Scientist: The target is a nucleotidase from Actinomycetota.

Target sequence: MKIGLDLDGVLCDLGPGVSARIAERFGLATHPATWRSYDLRRLDLGLPEDRFGAFLDEIFADSDLYGEAPVTCGAVSGVAQLRAAGHTVVGITARHAHLADVTTRWLAARGLALDSVHHTQVGTKAQVAAALGVEATVEDNPSEAELLAEVCRSYLLDHPYNRDVVLRRARRIHSWDELVGRLCQLRLFA

Starting minibinder: MRRPLEEFLREPAEELERRERRQGYTLLSFSFRRLPDGVTLTFFVRDRRGRIFRRRRFFPFNRRRQ

A model of the two together, with the target as the first chain:
Amino acid sequence: MKIGLDLDGVLCDLGPGVSARIAERFGLATHPATWRSYDLRRLDLGLPEDRFGAFLDEIFADSDLYGEAPVTCGAVSGVAQLRAAGHTVVGITARHAHLADVTTRWLAARGLALDSVHHTQVGTKAQVAAALGVEATVEDNPSEAELLAEVCRSYLLDHPYNRDVVLRRARRIHSWDELVGRLCQLRLFA
Amino acid sequence: MRRPLEEFLREPAEELERRERRQGYTLLSFSFRRLPDGVTLTFFVRDRRGRIFRRRRFFPFNRRRQ
């Protein structure tokens, strides 16, 4: 089957880089495991809202944040297993176009072999996934996962920051190993 | 050294988007592949009826005489 993967929070773990930059800029120690909101602006860190928002805009435009990021636990082995089982694996990301080169280099450097990577406009992932013939997707953003569930099998990869969200149509998975198990089982019923 | 792809593609992509918009299409996404002699740009557009089309264009690194 064709599987669409988000990058950030699914293949790429931005948590350590964001945490380090918060500590550097504000002198505040915070760990990604304590973050309880997908929208980092809603974290109660005691920082001025406008200043923290501007800081977030700055760091998420910085190619080094992405180029230095570790892989999500289990992602390298998980992608390899999906491809070995005969699945086509594509990236579907809202990363801005200027991050395209660092994204390509990062995937290569981490051994994440994707068949293609698609940079979508805001709010277009479901339409693009449908046009690509994607049959299953993996996201870390609950809102995107629910929109994708209208066009295909939609999985939300569990993180502390999305754990309290009640899903309507998307299905929560707790690890890359669980995801691989479900997608290989689904292939057997086709 | 090679130019960054987003810099090399900026002008051609803006012209393509303008042309598509004049014809009533909205850009949804893009994907690209660097080749030794150029870049292939694949993109999806949507018409006013919601139909989605796949476009593909090749941009050579050495495109002229001249």
């Amino acid at each position: 089957m064709k599987i669409g993967l988000d990058l950030d929070g699914v293949l790429c773990d931005l948590g350590p880089g964001v945490s380090a930059r918060i500590a550097e800029r504000f002198g505040l120690a915070t760990h990604p495991a304590t973050w309880r909101s997908y929208d980092l602006r809603r974290l109660d860190l005691g920082l001025p809202e406008d200043r923290f928002g501007a800081f977030l805009d700055e760091i998420f435009a910085d190619s080094d944040l992405y180029g230095e990021a570790p892989v999500t636990c289990g992602a390298v082995s998980g992608v390899a297993q999906l491809r070995a089982a005969g699945h086509t694996v594509v990236g579907i990301t809202a990363r801005h176009a200027h991050l395209a080169d660092v994204t390509t280099r990062w995937l290569a450097a981490r051994g994440l072999a994707l068949d293609s990577v698609h940079h979508t406009q805001v709010g277009t992932k479901a339409q693009v996934a449908a046009a690509l013939g994607v049959e299953a997707t993996v996201e870390d953003n609950p809102s995107e996962a629910e929109l994708l569930a209208e066009v295909c099998r939609s999985y939300l990869l569990d993180h502390p920051y999305n754990r309290d969200v009640v899903l309507r149509r998307a299905r929560r998975i707790h690890s890359w190993d669980e995801l691989v198990g479900r997608l290989c089982q689904l292939r057997l019923f086709a | 050294m090679r130019r960054p792809l987003e810099e090399f593609l900026r002008e051609p992509a803006e012209e393509l988007e303008r042309r598509e918009r004049r014809q009533g299409y909205t850009l949804l996404s893009f994907s690209f592949r660097r080749l030794p002699d150029g870049v292939t740009l694949t993109f999806f557009v949507r018409d006013r009826r919601g139909r989605i089309f796949r476009r593909r264009r090749f941009f050579p690194f050495n495109r002229r005489r001249q």

Colleague: Every structure and outcome here comes from prediction, with no measured affinity behind it.

Scientist: What does L27→Y/S29→N/S31→Q do in the binder's first strand?

Colleague: Computed binding goes down sharply, and no reliable complex emerges. Binder L27 only grazes target Q121, but S29 fits against target T120 and V128, while S31 rests on target H118 and hydrogen-bonds to the backbone of V117. Larger side chains may crowd the serine sites, though no substitution is isolated.

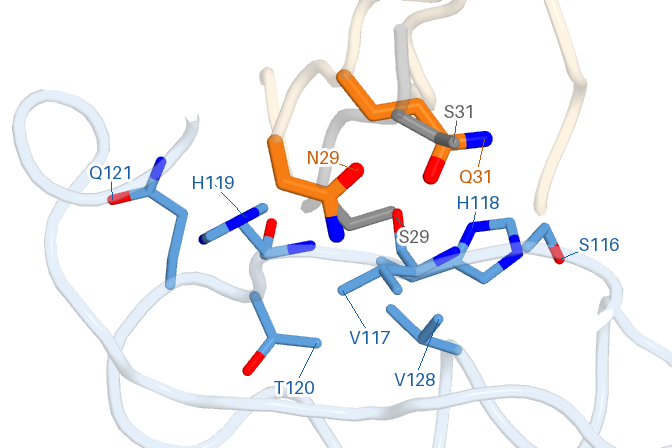
S29→N/S31→Q is overlaid on the earlier pose near target V117, H118, T120 and V128, with old side chains gray, new ones orange and target residues blue. Here and below, any dashes link polar atoms that lie close in one sampled model; the text goes by what most predictions agree on, which may be fewer bonds.

Scientist: And L5→F/E6→F in the binder's first helix, with L27→F?

Colleague: Computed binding stays about level. Binder E6 touches target H98 and sits near the like charge of D101, whereas F6 covers target A97, H98, A100 and D101. However, F5 has less contact with target D101 than leucine does, and F27 still only brushes target Q121. Gain and loss may cancel.

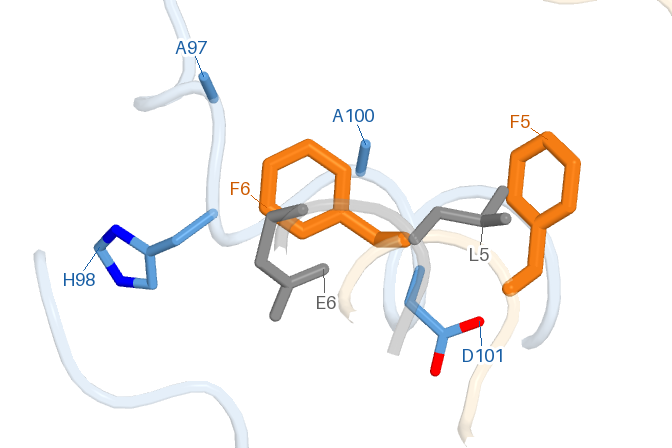
E6→F/L5→F appears beside target A97, H98, A100 and D101.

Scientist: How about L27→K/F32→A/F44→P, across the binder's first two strands?

Colleague: Computed binding goes far down, leaving the binder's placement uncertain. The mutant removes the rings of F32, which lies on target A100, and F44, which lies on target A131 and L132. Proline also lacks the backbone hydrogen used in strand pairing, so the fold may suffer too.

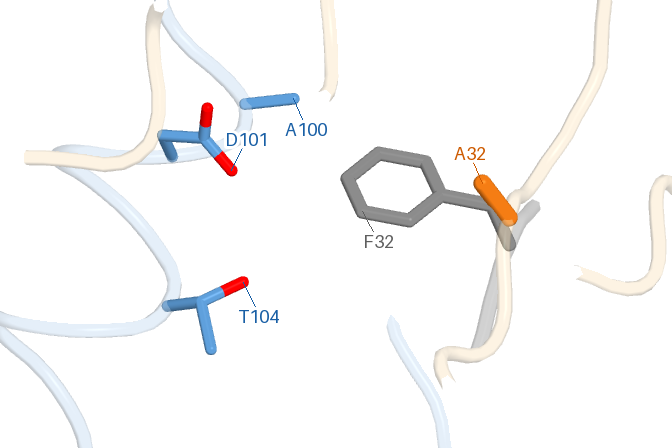
F32→A is overlaid on the earlier pose near target A100, D101 and T104.

Scientist: What about F32→H/R34→E, with I52→F in the binder's third strand?

Colleague: Computed binding goes down heavily, with no dependable pose. Histidine is more polar than the phenylalanine against target A100, and glutamate puts a negative charge where R34 grazes target D101. Phenylalanine also adds bulk where I52 meets target Q127 and A131. Any of these could contribute.

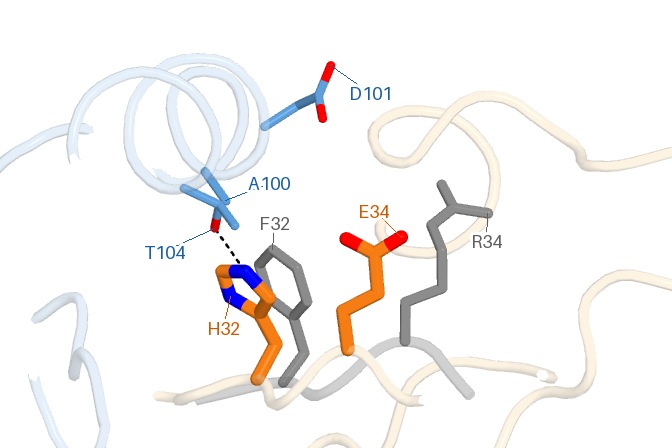
F32→H/R34→E is shown with target A100, D101 and T104.

Scientist: And S29→Y/R46→Y/I52→L, spread over the binder's strands?

Colleague: Computed binding goes down steeply, and the mutant cannot be placed reliably. Tyrosine may be too large for the serine's space beside target T120 and V128. The mutant also replaces the arginine that hydrogen-bonds to target Q127 and reshapes the side chain against target A131.

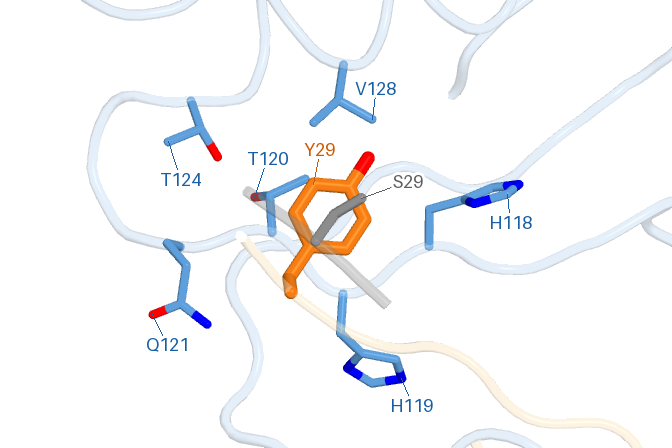
S29→Y is overlaid on the earlier pose near target T120, T124 and V128.

Scientist: What happens with E6→D/R10→A/I52→V?

Colleague: Computed binding goes up, making this the best design so far. Binder D6 keeps the contact with target H98, and neither residue at position 10 has a steady partner. V52 only skims target A131, where isoleucine touches both it and Q127, while binder P4 gains contact with target D101. These contacts do not clearly explain the improvement, and all three substitutions carry forward.

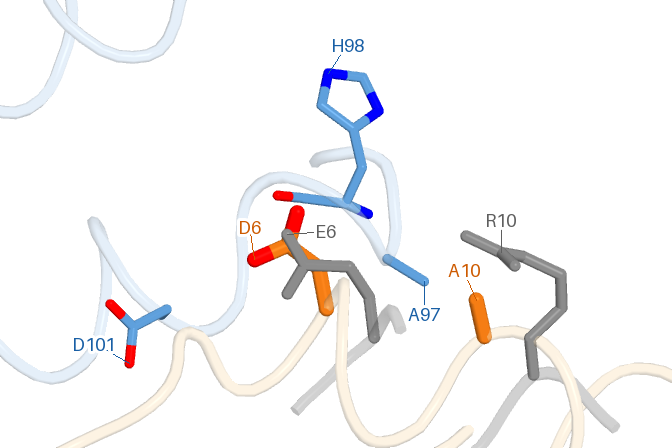
E6→D/R10→A is shown near target A97, H98 and D101.

Scientist: On that design, what does L5→M/E7→R/F30→I do?

Colleague: It sends computed binding up, and this becomes the best design so far. Binder M5 still leans on target D101, without L5's backbone hydrogen bond, and position 7 stays free of steady contact. I30 retains the backbone pairing with target H119, while binder P4 and D6 lose their packing. Isoleucine's branching suits a strand and may help, but the contacts offer no clear cause.

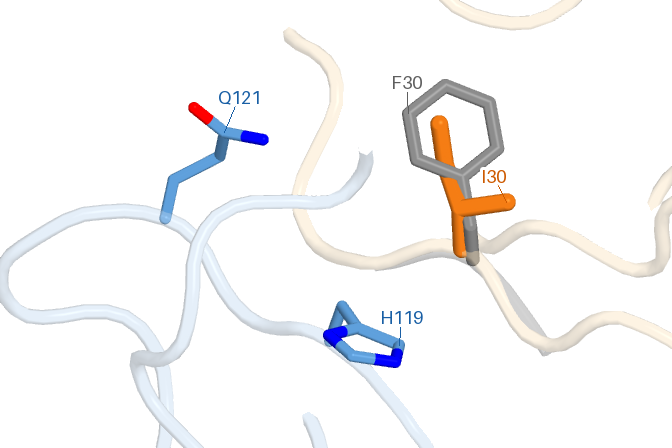
F30→I appears beside target H119 and Q121.

Scientist: What of L28→W/I30→S/S31→L, along the binder's first strand?

Colleague: Computed binding goes a long way down, with no trustworthy arrangement. Binder L28 and I30 pair with the backbones of target Q121 and H119, and L28 also nestles against target T124 and Q127. Tryptophan may crowd that spot, serine favors strands less than isoleucine, and L31 lacks the hydroxyl for bonding to target V117.

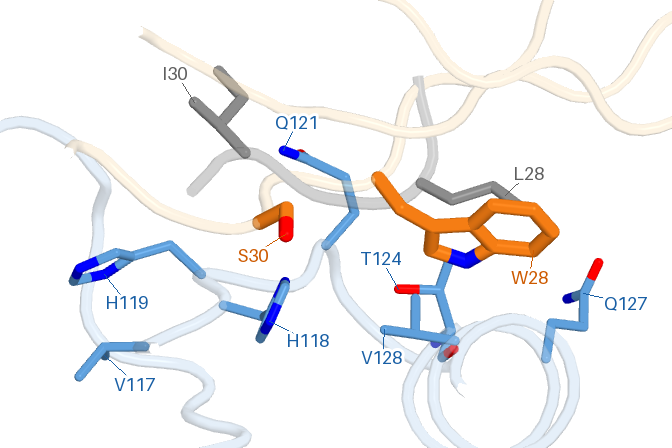
L28→W/I30→S is overlaid on the earlier pose near target H119, Q121, T124 and Q127.

Scientist: And D6→L/L9→F/A13→G in the binder's first helix?

Colleague: Computed binding goes down, and the binder shifts. Beforehand, D6 lies near target D101, L9 rests on target A100 and D101, and A13 grazes target A97. None of the replacements holds a steady contact. Binder M5 moves from target D101 to T120 and Q121, and binder R3 meets target H96. Glycine may loosen the helix, though its effect is not isolated.

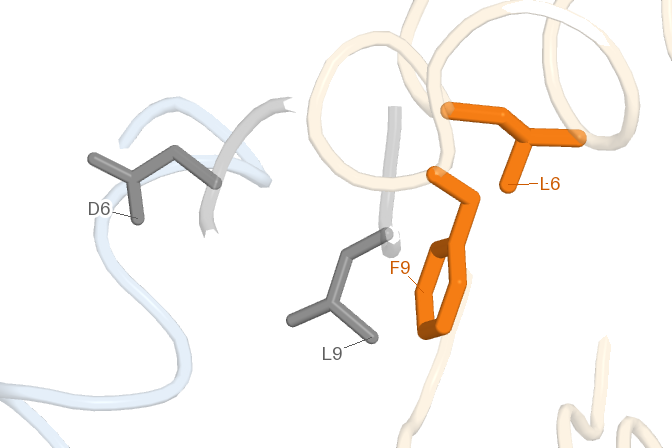
L9→F/D6→L is shown with the old binder overlaid on the new pose.

Scientist: How does D6→E/A10→S/R54→Y fare?

Colleague: Computed binding goes down sharply. Binder E6 gains a hydrogen bond to target S63 and touches target H98, which position 10 also continues to touch. On the third strand, Y54 newly brushes target L132, and binder L27 settles against target Q121. However, binder S31 loses its bond to the backbone of target V117. That loss, or the added polarity at position 10, may outweigh the new contacts.

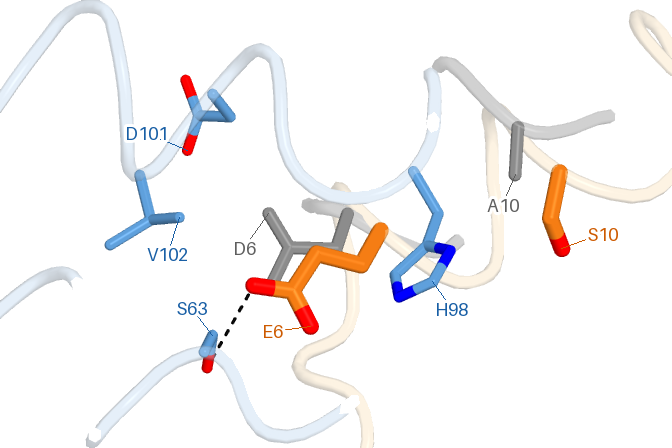
D6→E/A10→S appears with target S63, H98, D101 and V102.

Scientist: What about L9→Y/S29→H/S31→F?

Colleague: Computed binding goes far down, and no convincing complex forms. Tyrosine replaces the leucine against target A100 and D101, while rings replace the serines facing target T120, V128 and H118. Crowding would fit every mutant that enlarges those serines, although each includes other substitutions.

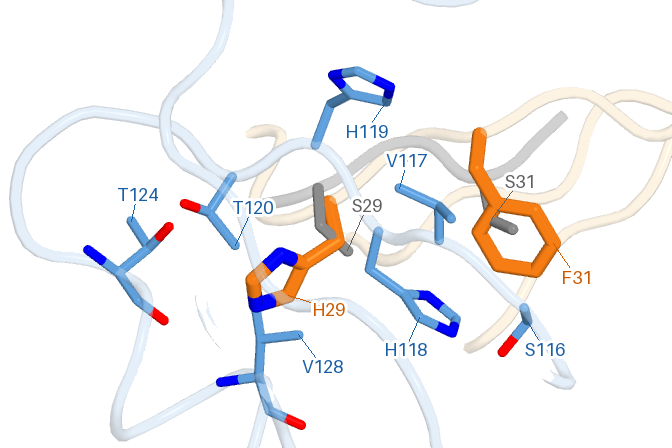
S29→H/S31→F is overlaid on the earlier pose near target V117, H118, T120 and V128.

Scientist: And R2→Q alone, in the binder's opening loop?

Colleague: Computed binding is essentially unchanged. Neither residue has a lasting target contact in this design, so removing the charge appears to cost little. Arginine stays.

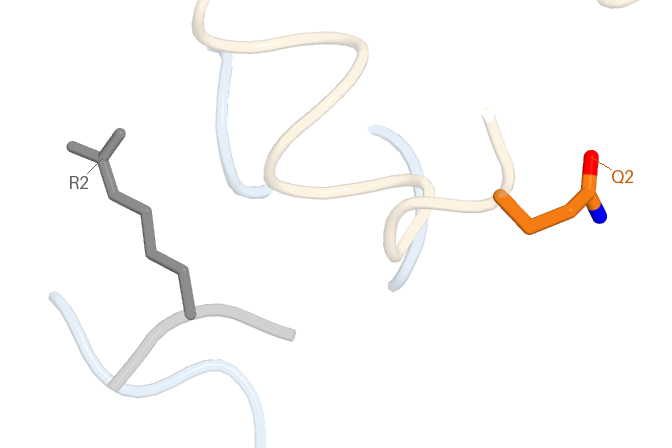
R2→Q is shown with the old binder overlaid on the new pose.

Scientist: What does L9→F do by itself?

Colleague: Computed binding goes up greatly, giving a new best design so far. Like leucine, binder F9 lies against target A100 and D101, but its broad ring may fill the space better. Binder M1 now touches target H98, and binder R2 forms a salt bridge with target D62. The earlier decline with F9 therefore probably reflects its combination with D6→L/A13→G.

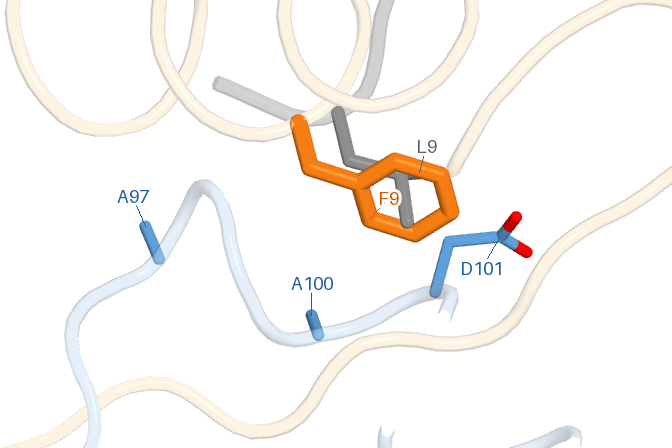
L9→F appears beside target A97, A100 and D101.

Scientist: From there, what about F9→L/R19→D/R51→K?

Colleague: That takes computed binding down. Leucine still reaches target A100 and D101, but binder M1 leaves target H98, and binder R2 trades target D62 for H98. Binder positions 19 and 51 have no steady contact before or after, which points to the lost ring as the likely cause.

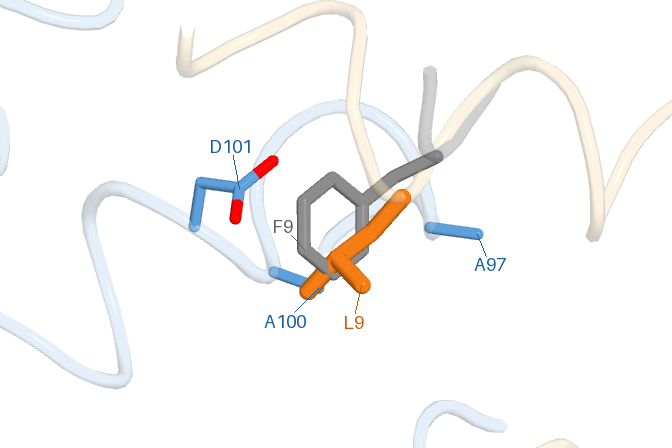
F9→L is shown with target A97, A100 and D101.

Scientist: And A10→N, in the binder's first helix?

Colleague: Computed binding goes down by a wide margin. Asparagine still touches target H98, but binder M1 and R2 lose their contacts with target H98 and D62, and binder D6 sits near the like charge of target D101. A larger, polar residue may seat the helix less well than alanine.

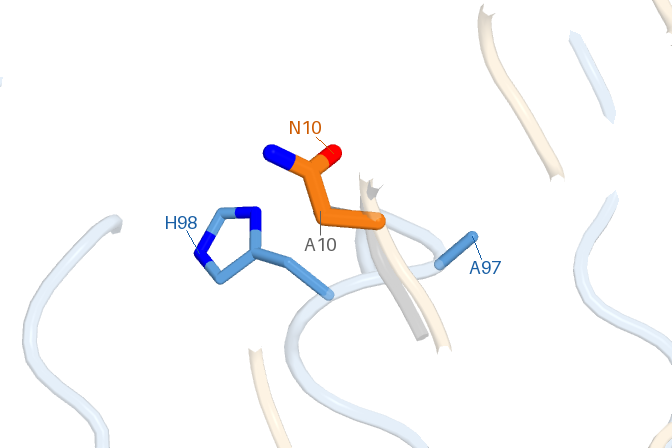
A10→N appears beside target A97 and H98.

Scientist: What comes of R2→Q/F44→L/R46→K?

Colleague: Computed binding goes down. Binder R2 now has salt bridges to lose, with target D62 and D64, and neutral Q2 instead touches target H98 as binder M1 leaves it. L44 keeps target L132 but loses A131, while K46 keeps the hydrogen bond to target Q127 without arginine's packing. Each loss could contribute.

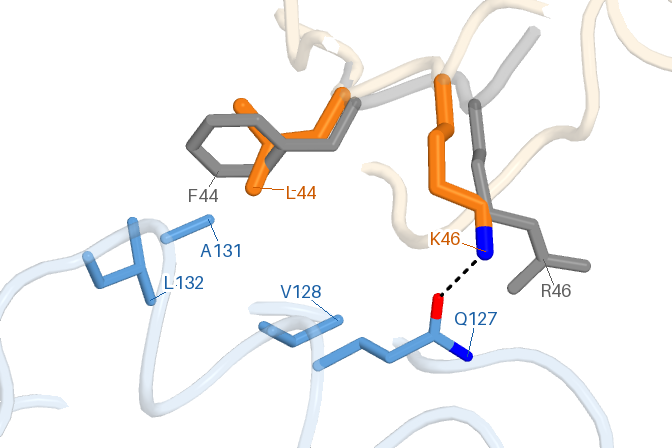
F44→L/R46→K is shown with target Q127, V128, A131 and L132.

Scientist: Which design is best overall?

Colleague: The one carrying L5→M/E6→D/E7→R/L9→F/R10→A/F30→I/I52→V, with computed binding far above that of the starting design.

Its sequence: MRRPMDRFFAEPAEELERRERRQGYTLLSISFRRLPDGVTLTFFVRDRRGRVFRRRRFFPFNRRRQ

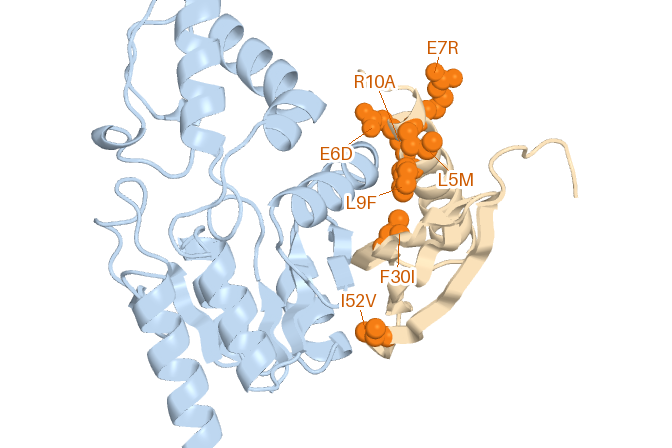
The whole final complex shows the target in pale blue and the binder in pale orange, with side chains that differ from the start as orange spheres.

Scientist: So what does this target want from a binder?

Colleague: The predictions favor a strand whose L28 and I30 pair with the backbones of target Q121 and H119, with small serines at binder positions 29 and 31. Around it, they favor hydrophobic rings, F32 against target A97, A100 and H119 and F44 against target A131 and L132, plus R46 bonding to target Q127. These preferences rest on combined substitutions.

The clearest evidence is in the binder's helix: phenylalanine at 9 against target A100 and D101, and compact alanine at 10 against target H98. In the final model, binder R2, R3 and R34 also supply positive charges for target D62, D64 and D101. The predictions argue against enlarging the strand serines, removing the interface rings or putting asparagine at position 10, and more tentatively against proline in a strand or glycine in the helix.